# Minibinder design against archaeal A-type ATP synthase subunit F

Target sequence: MELAVVGDGEFVTGFRLAGIRKVYEVNGNGLEDAVKSILEDPKVGILIMHENDLNKLPEILRKKLNESVEPTVVTLGGTGESSNLREKIKQSVGVDLWK

Starting binder: SAVEALLIVMLALLIALKKLKKRGNRRKAREVKSRLRSLISRVSRIVKSESEETRNIFNKLAAAIRAEL

All structures and outcomes here reflect a computational model's view of the interface, and none was measured in a lab.

## The first two helices and the target's strands

The first variant was A16→D/K28→R. A16, in the binder's first helix, grazed target V74. K28, in the second helix, lay against target M1, hydrogen-bonded to the G45 backbone and formed a salt bridge with E70. Predicted binding was sharply reduced, and the model could not place the binder reliably. Burying a charge against the target's hydrophobic strands was a plausible cause, though the substitutions were not separated.

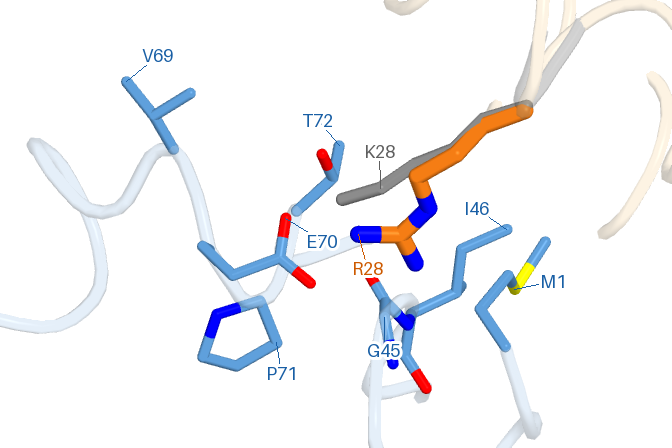
K28→R laid onto the parent's pose near target M1, G45 and E70, with the old side chain gray, the new one orange and target residues blue. These views use one predicted model apiece and draw its polar contacts as dashes; the text counts only contacts that most of the models share.

In L11→Q/E53→A, the first-helix leucine had rested on target I89, while E53 in the third helix had no lasting partner. Predicted binding was essentially unchanged, and the parent sequence was kept. Q11 touched target I89 and S92 and hydrogen-bonded to the K88 backbone, A53 made no steady contact, and binder L7 lost target L85. The new polar bond may have offset some lost hydrophobic contact.

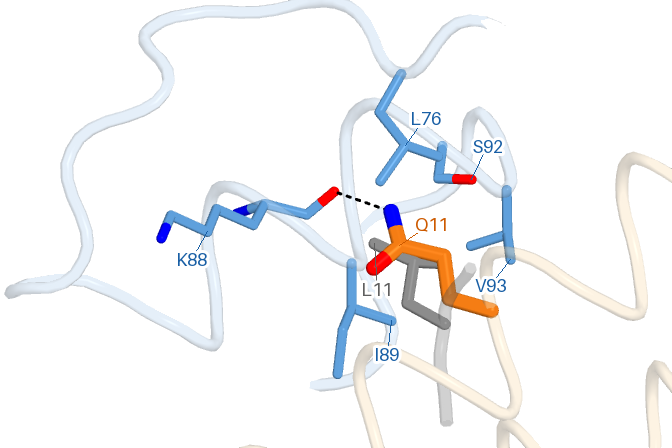
L11→Q beside target K88, I89 and S92.

V43→T/I46→L changed second-helix residues that made no steady contact with the target. The variant was predicted to bind about as well as the parent sequence, which stayed in place. Neither new side chain engaged the target, which probably explained the tolerance. Elsewhere, binder E31 gained a hydrogen bond to the target M1 backbone and binder L20 left target T72.

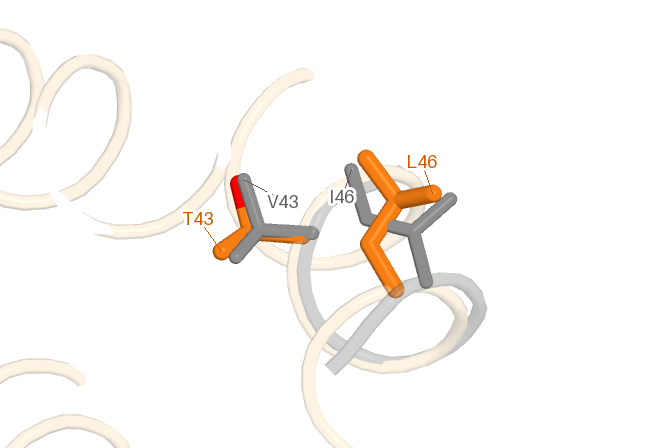
V43→T/I46→L, with no target residue close enough to be drawn.

Next came L13→A/K19→M in the first helix. L13 had brushed target L3, and K19 had lain along target T72 while hydrogen-bonding to the V73 backbone. The result was a predicted loss. M19 touched target V69 and T72, A13 only skimmed target I46, and the binder shifted, giving up contacts with target V74 and S68. Methionine cannot replace lysine's side-chain hydrogen bond, which may have helped hold the helix in position.

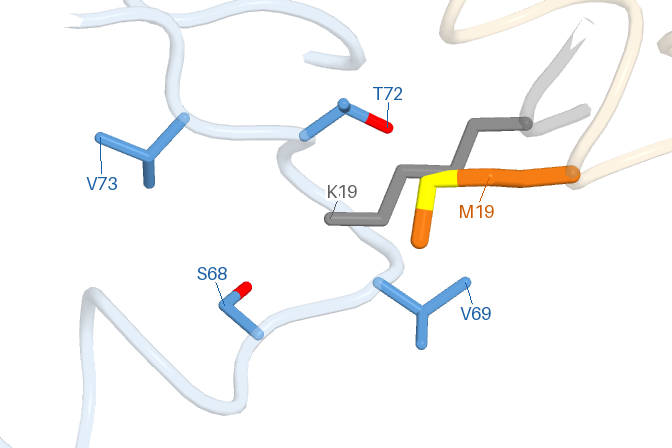
K19→M near target V69, T72 and V73.

A16→I/R42→I replaced the alanine by target V74 and a second-helix arginine in faint contact with target A18. Predicted binding fell steeply, with no dependable pose. Isoleucine is hydrophobic like the nearby strands, so the trouble at binder position 16 may have been lack of room, though R42→I could also have contributed.

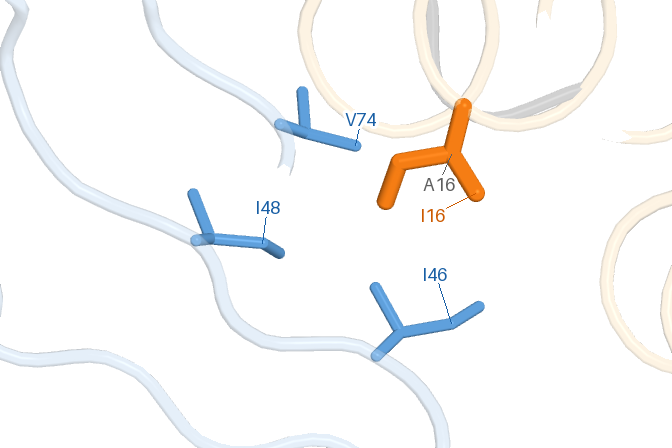
A16→I laid onto the parent's pose, facing target I46, I48 and V74.

## The middle of the interface and the target's C-terminal tail

I15→L/R42→F altered a first-helix isoleucine seated on target V74, along with the arginine near target A18. Predicted binding was improved, and this variant became the parent sequence. L15 met target S92, F42 had no steady partner, and binder K60 gained a hydrogen bond to the target L97 backbone. Leucine's different branching and greater ease in a helix may have helped, but neither substitution was tested alone.

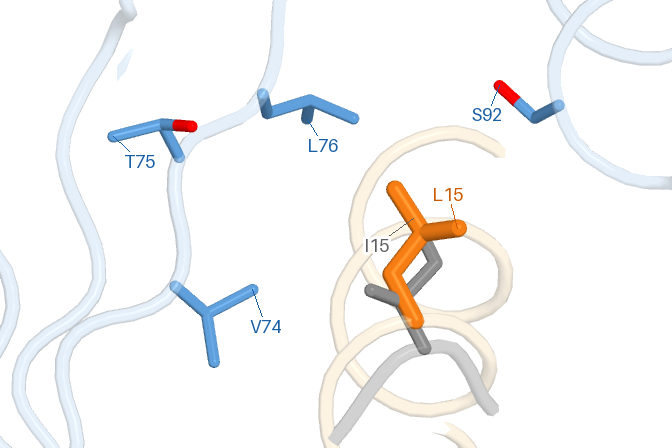
I15→L among target V74, L76 and S92.

Before L20→Y/K60→E, binder L20 had leaned on target T72. K60, in the third helix, had touched target L97 and W98 and bonded to the L97 backbone. The variant was predicted to bind more weakly and was dropped. The pose moved, leaving Y20 only near target G45 and E70, and E60 only near target V93. Glutamate cannot donate a hydrogen bond to a backbone carbonyl, and tyrosine may have been too bulky for leucine's place.

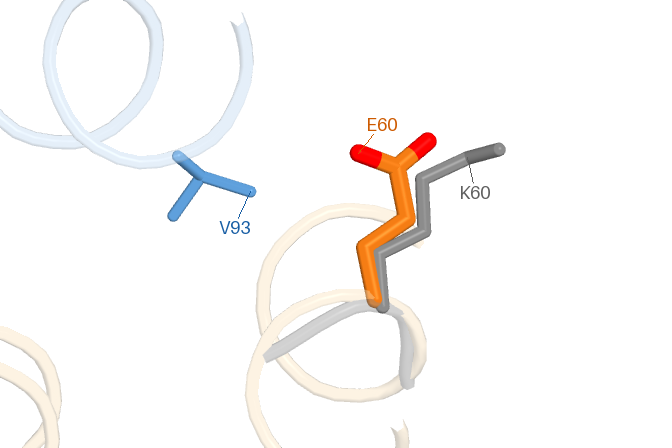
K60→E near target V93, with the old binder laid onto the new pose.

A16→W/R35→W put tryptophans in place of the alanine bordering target V74 and a second-helix arginine resting on target L3. A large predicted loss followed, and no trustworthy pose emerged. Charged, branched and aromatic replacements for binder A16 had now all fared alike. Each came with another substitution, but the pattern suggested a space that fitted only a small side chain.

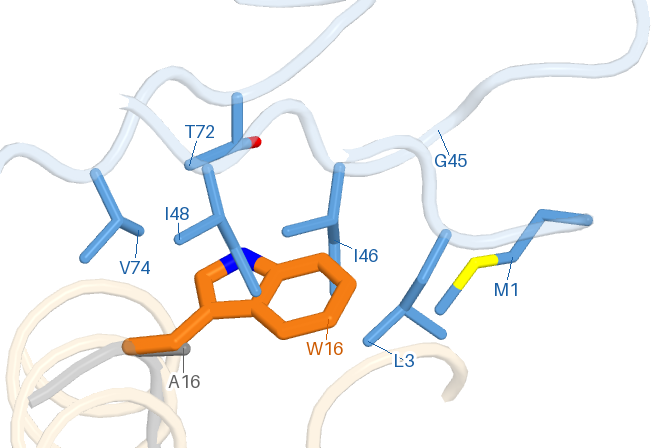
A16→W laid onto the parent's pose, among target L3, I46, I48 and V74.

K18→R/L39→M involved a first-helix lysine with no regular target contact and a second-helix leucine just reaching target A18. Predicted binding was reduced, so neither was kept. R18 skimmed target V93, and M39 stayed at the fringe of target A18. The first helix even added contacts with target A18, V74 and V93, so the contacts did not explain the loss.

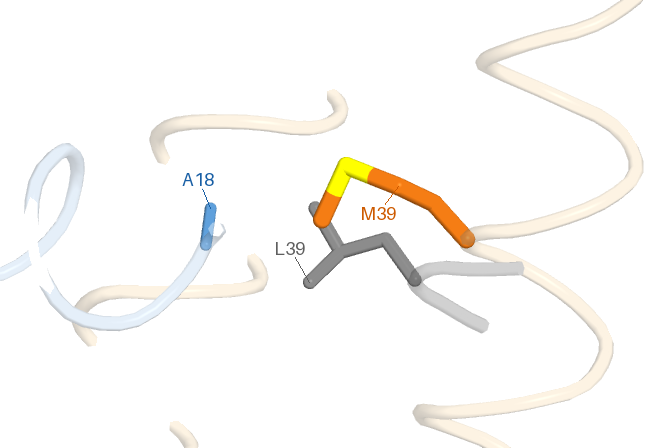
L39→M beside target A18.

K28→R/K60→L replaced the lysine engaging target M1, G45 and E70 and the one holding target L97 and W98. This variant, too, was predicted to bind more weakly than the parent sequence. R28 kept target M1 and the E70 salt bridge, and L60 still touched target L97 and W98, but the backbone hydrogen bonds to G45 and L97 disappeared. Hydrophobic contact alone may not have been enough at binder position 60.

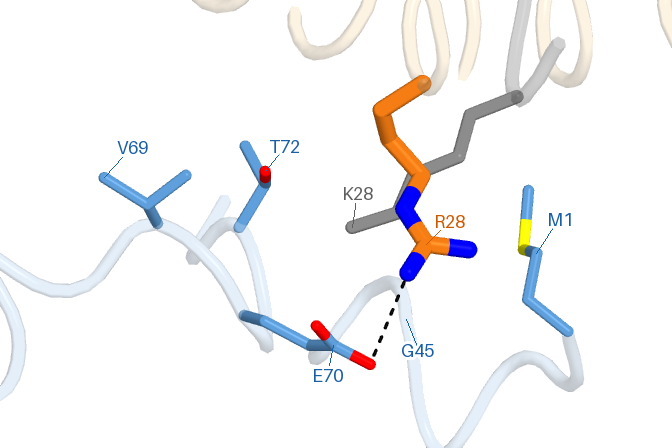
K28→R near target M1, G45 and E70.

K19→W/K60→F exchanged the lysines bonded to the backbones of target V73 and L97 for aromatic residues. Predicted binding was greatly reduced, and the model found no convincing placement. Large rigid rings probably could not mimic a flexible chain ending in an amine, in keeping with the earlier replacements at both positions.

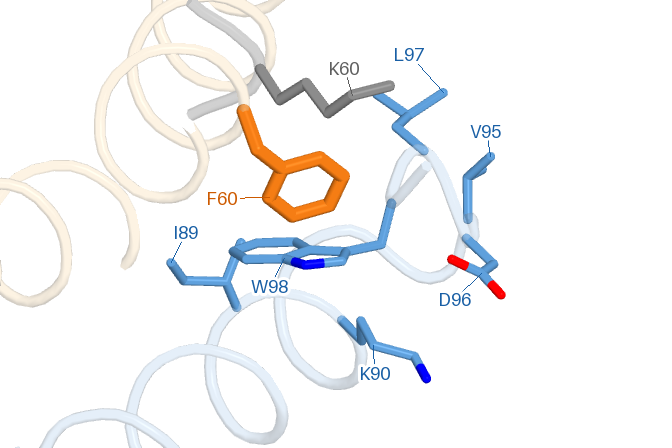
K60→F near target I89, L97 and W98.

## Along the first helix and across to the third

In R23→Y/A64→I, the arginine at the end of the first helix had hydrogen-bonded to the target S68 backbone, while A64 in the third helix had no steady contact. This gave a predicted gain, and both substitutions entered the parent sequence. Y23 lay against target V69 and T72, and I64 remained without a partner. Binder L15 and A16 picked up target V74 and I46, respectively. The ring may have covered this edge better than arginine, though an indirect effect of I64 was also possible.

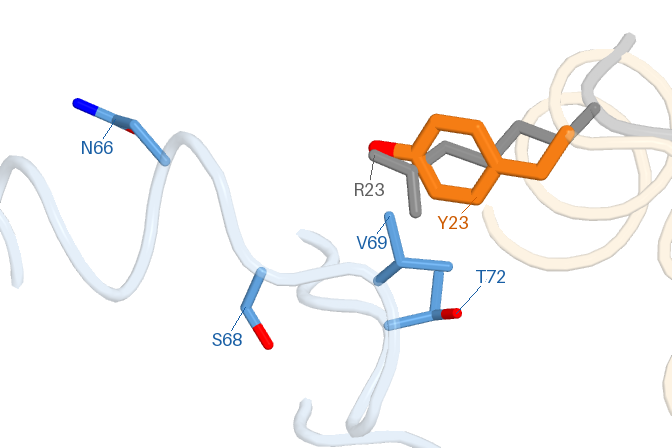
R23→Y beside target S68, V69 and T72.

L11→F/A12→P changed neighbors in the first helix: L11 had contacted target I89, and A12 had nestled among target F15, I48 and L76. The variant was predicted to bind far more weakly. P12 kept the same partners, while F11 turned to target L76 and L97. Proline lacks the backbone NH needed in mid-helix and may have strained it, or the larger F11 may have crowded the site.

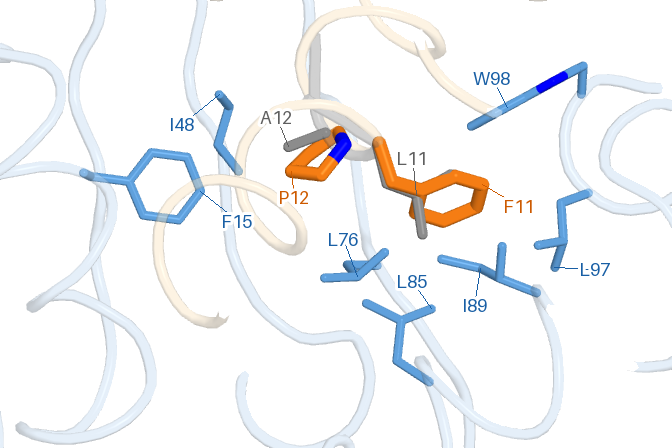
L11→F/A12→P among target F15, I48, L76 and I89.

K28→R/I57→A revisited the lysine at target M1, G45 and E70, together with a third-helix isoleucine that by then had no steady target contact. Predicted binding dropped heavily. R28 retained target M1 and E70 but not the G45 hydrogen bond, and A57 touched target L85 and W98. Every variant carrying R28 had fared worse, but alanine may also have left too little bulk to support the third helix.

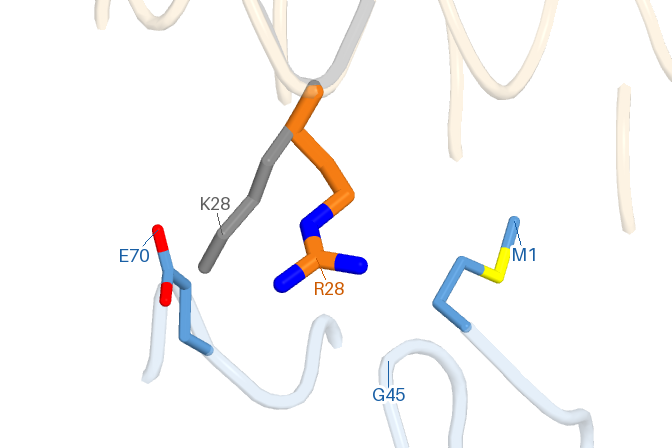
K28→R by target M1, G45 and E70, with the old binder laid onto the new pose.

A5→V/A12→L enlarged first-helix alanines, one just touching target G14 and the other enclosed by target F15, I48 and L76. The predicted loss was large. V5 reached target G14, F15 and A18, and L12 traded target L76 for V74. Binder L6, V9 and L15 lost target L17, G14 and V74, respectively, suggesting that the added bulk had pushed the helix out of its close fit.

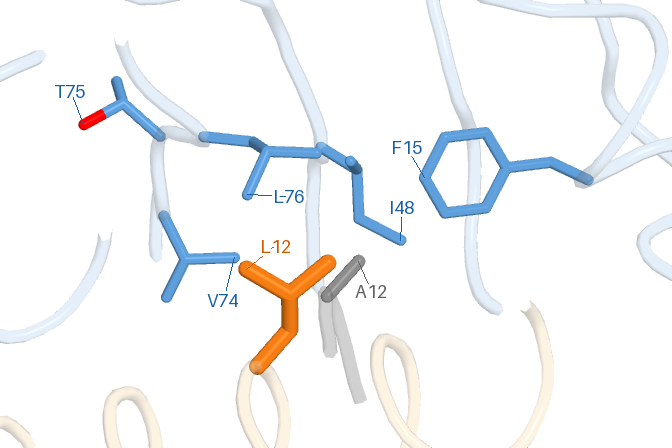
A12→L among target F15, I48, V74 and L76.

V9→P/I57→V changed a first-helix valine lying on target G14, F15 and A18, plus the third-helix isoleucine that lacked a steady partner. Predicted binding was improved, and both were carried forward. P9 kept valine's partners, and V57 met target L97 and W98. Binder L7 gained target I89, and binder I8 gained target F11 and F15. Proline's compact ring, or a slight bend in the helix, may have allowed a closer fit, although V57 could equally have been responsible.

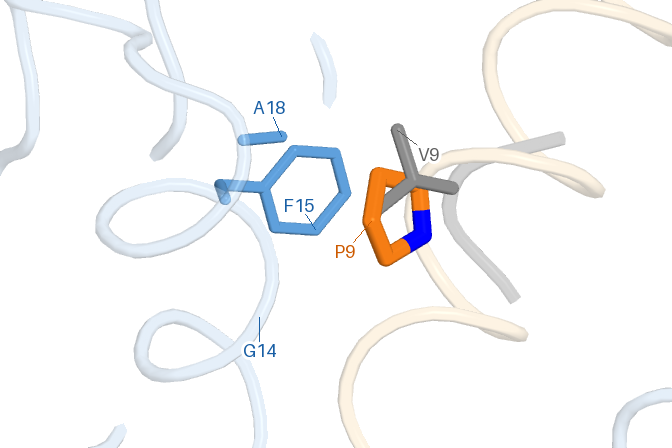
V9→P against target G14, F15 and A18.

## What the target wants from a binder

The best design carried V9→P/I15→L/R23→Y/R42→F/I57→V/A64→I. It was predicted to bind much more tightly than the starting binder, with a confidently modelled interface.

Final sequence: SAVEALLIPMLALLLALKKLKKYGNRRKAREVKSRLRSLISFVSRIVKSESEETRNVFNKLAAIIRAEL

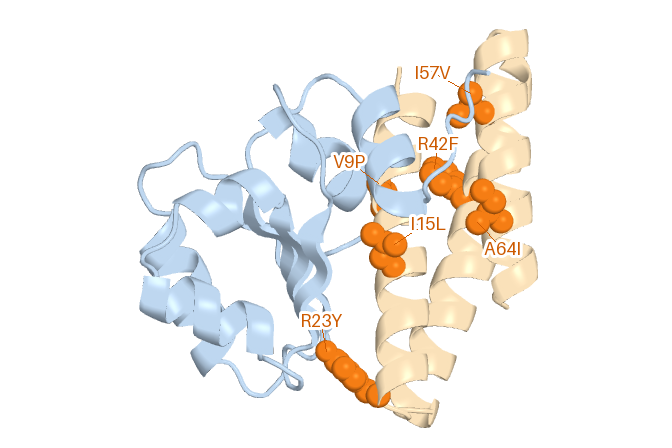
The final complex, with the target pale blue, the binder pale orange and side chains that differ from the start as orange spheres.

The predictions favored a largely hydrophobic first helix lying across the target's strands and between its helices. Binder L6, L7, I8, L11 and L15 covered the surface formed by target F11, F15, L17, V74, L76, L85 and I89, although position 11 tolerated glutamine. Compact P9 suited the patch at target G14 and A18, and alanine suited positions 12 and 16, facing target I48 and I46.

At the edges, the predictions favored binder lysines at 19 and 60, bonding to the backbones of target V73 and L97, and at 28, pairing with target E70. The G45 hydrogen bond was absent from the final design and so appeared dispensable. Binder L20 and Y23 covered target T72, and V57 met target L97 and W98.

The changes to avoid, on these predictions, were bulk or charge at binder position 16, leucine or proline at 12, and replacement of those lysines. Because substitutions always came in pairs, the patterns that recurred across variants were the firmest guide.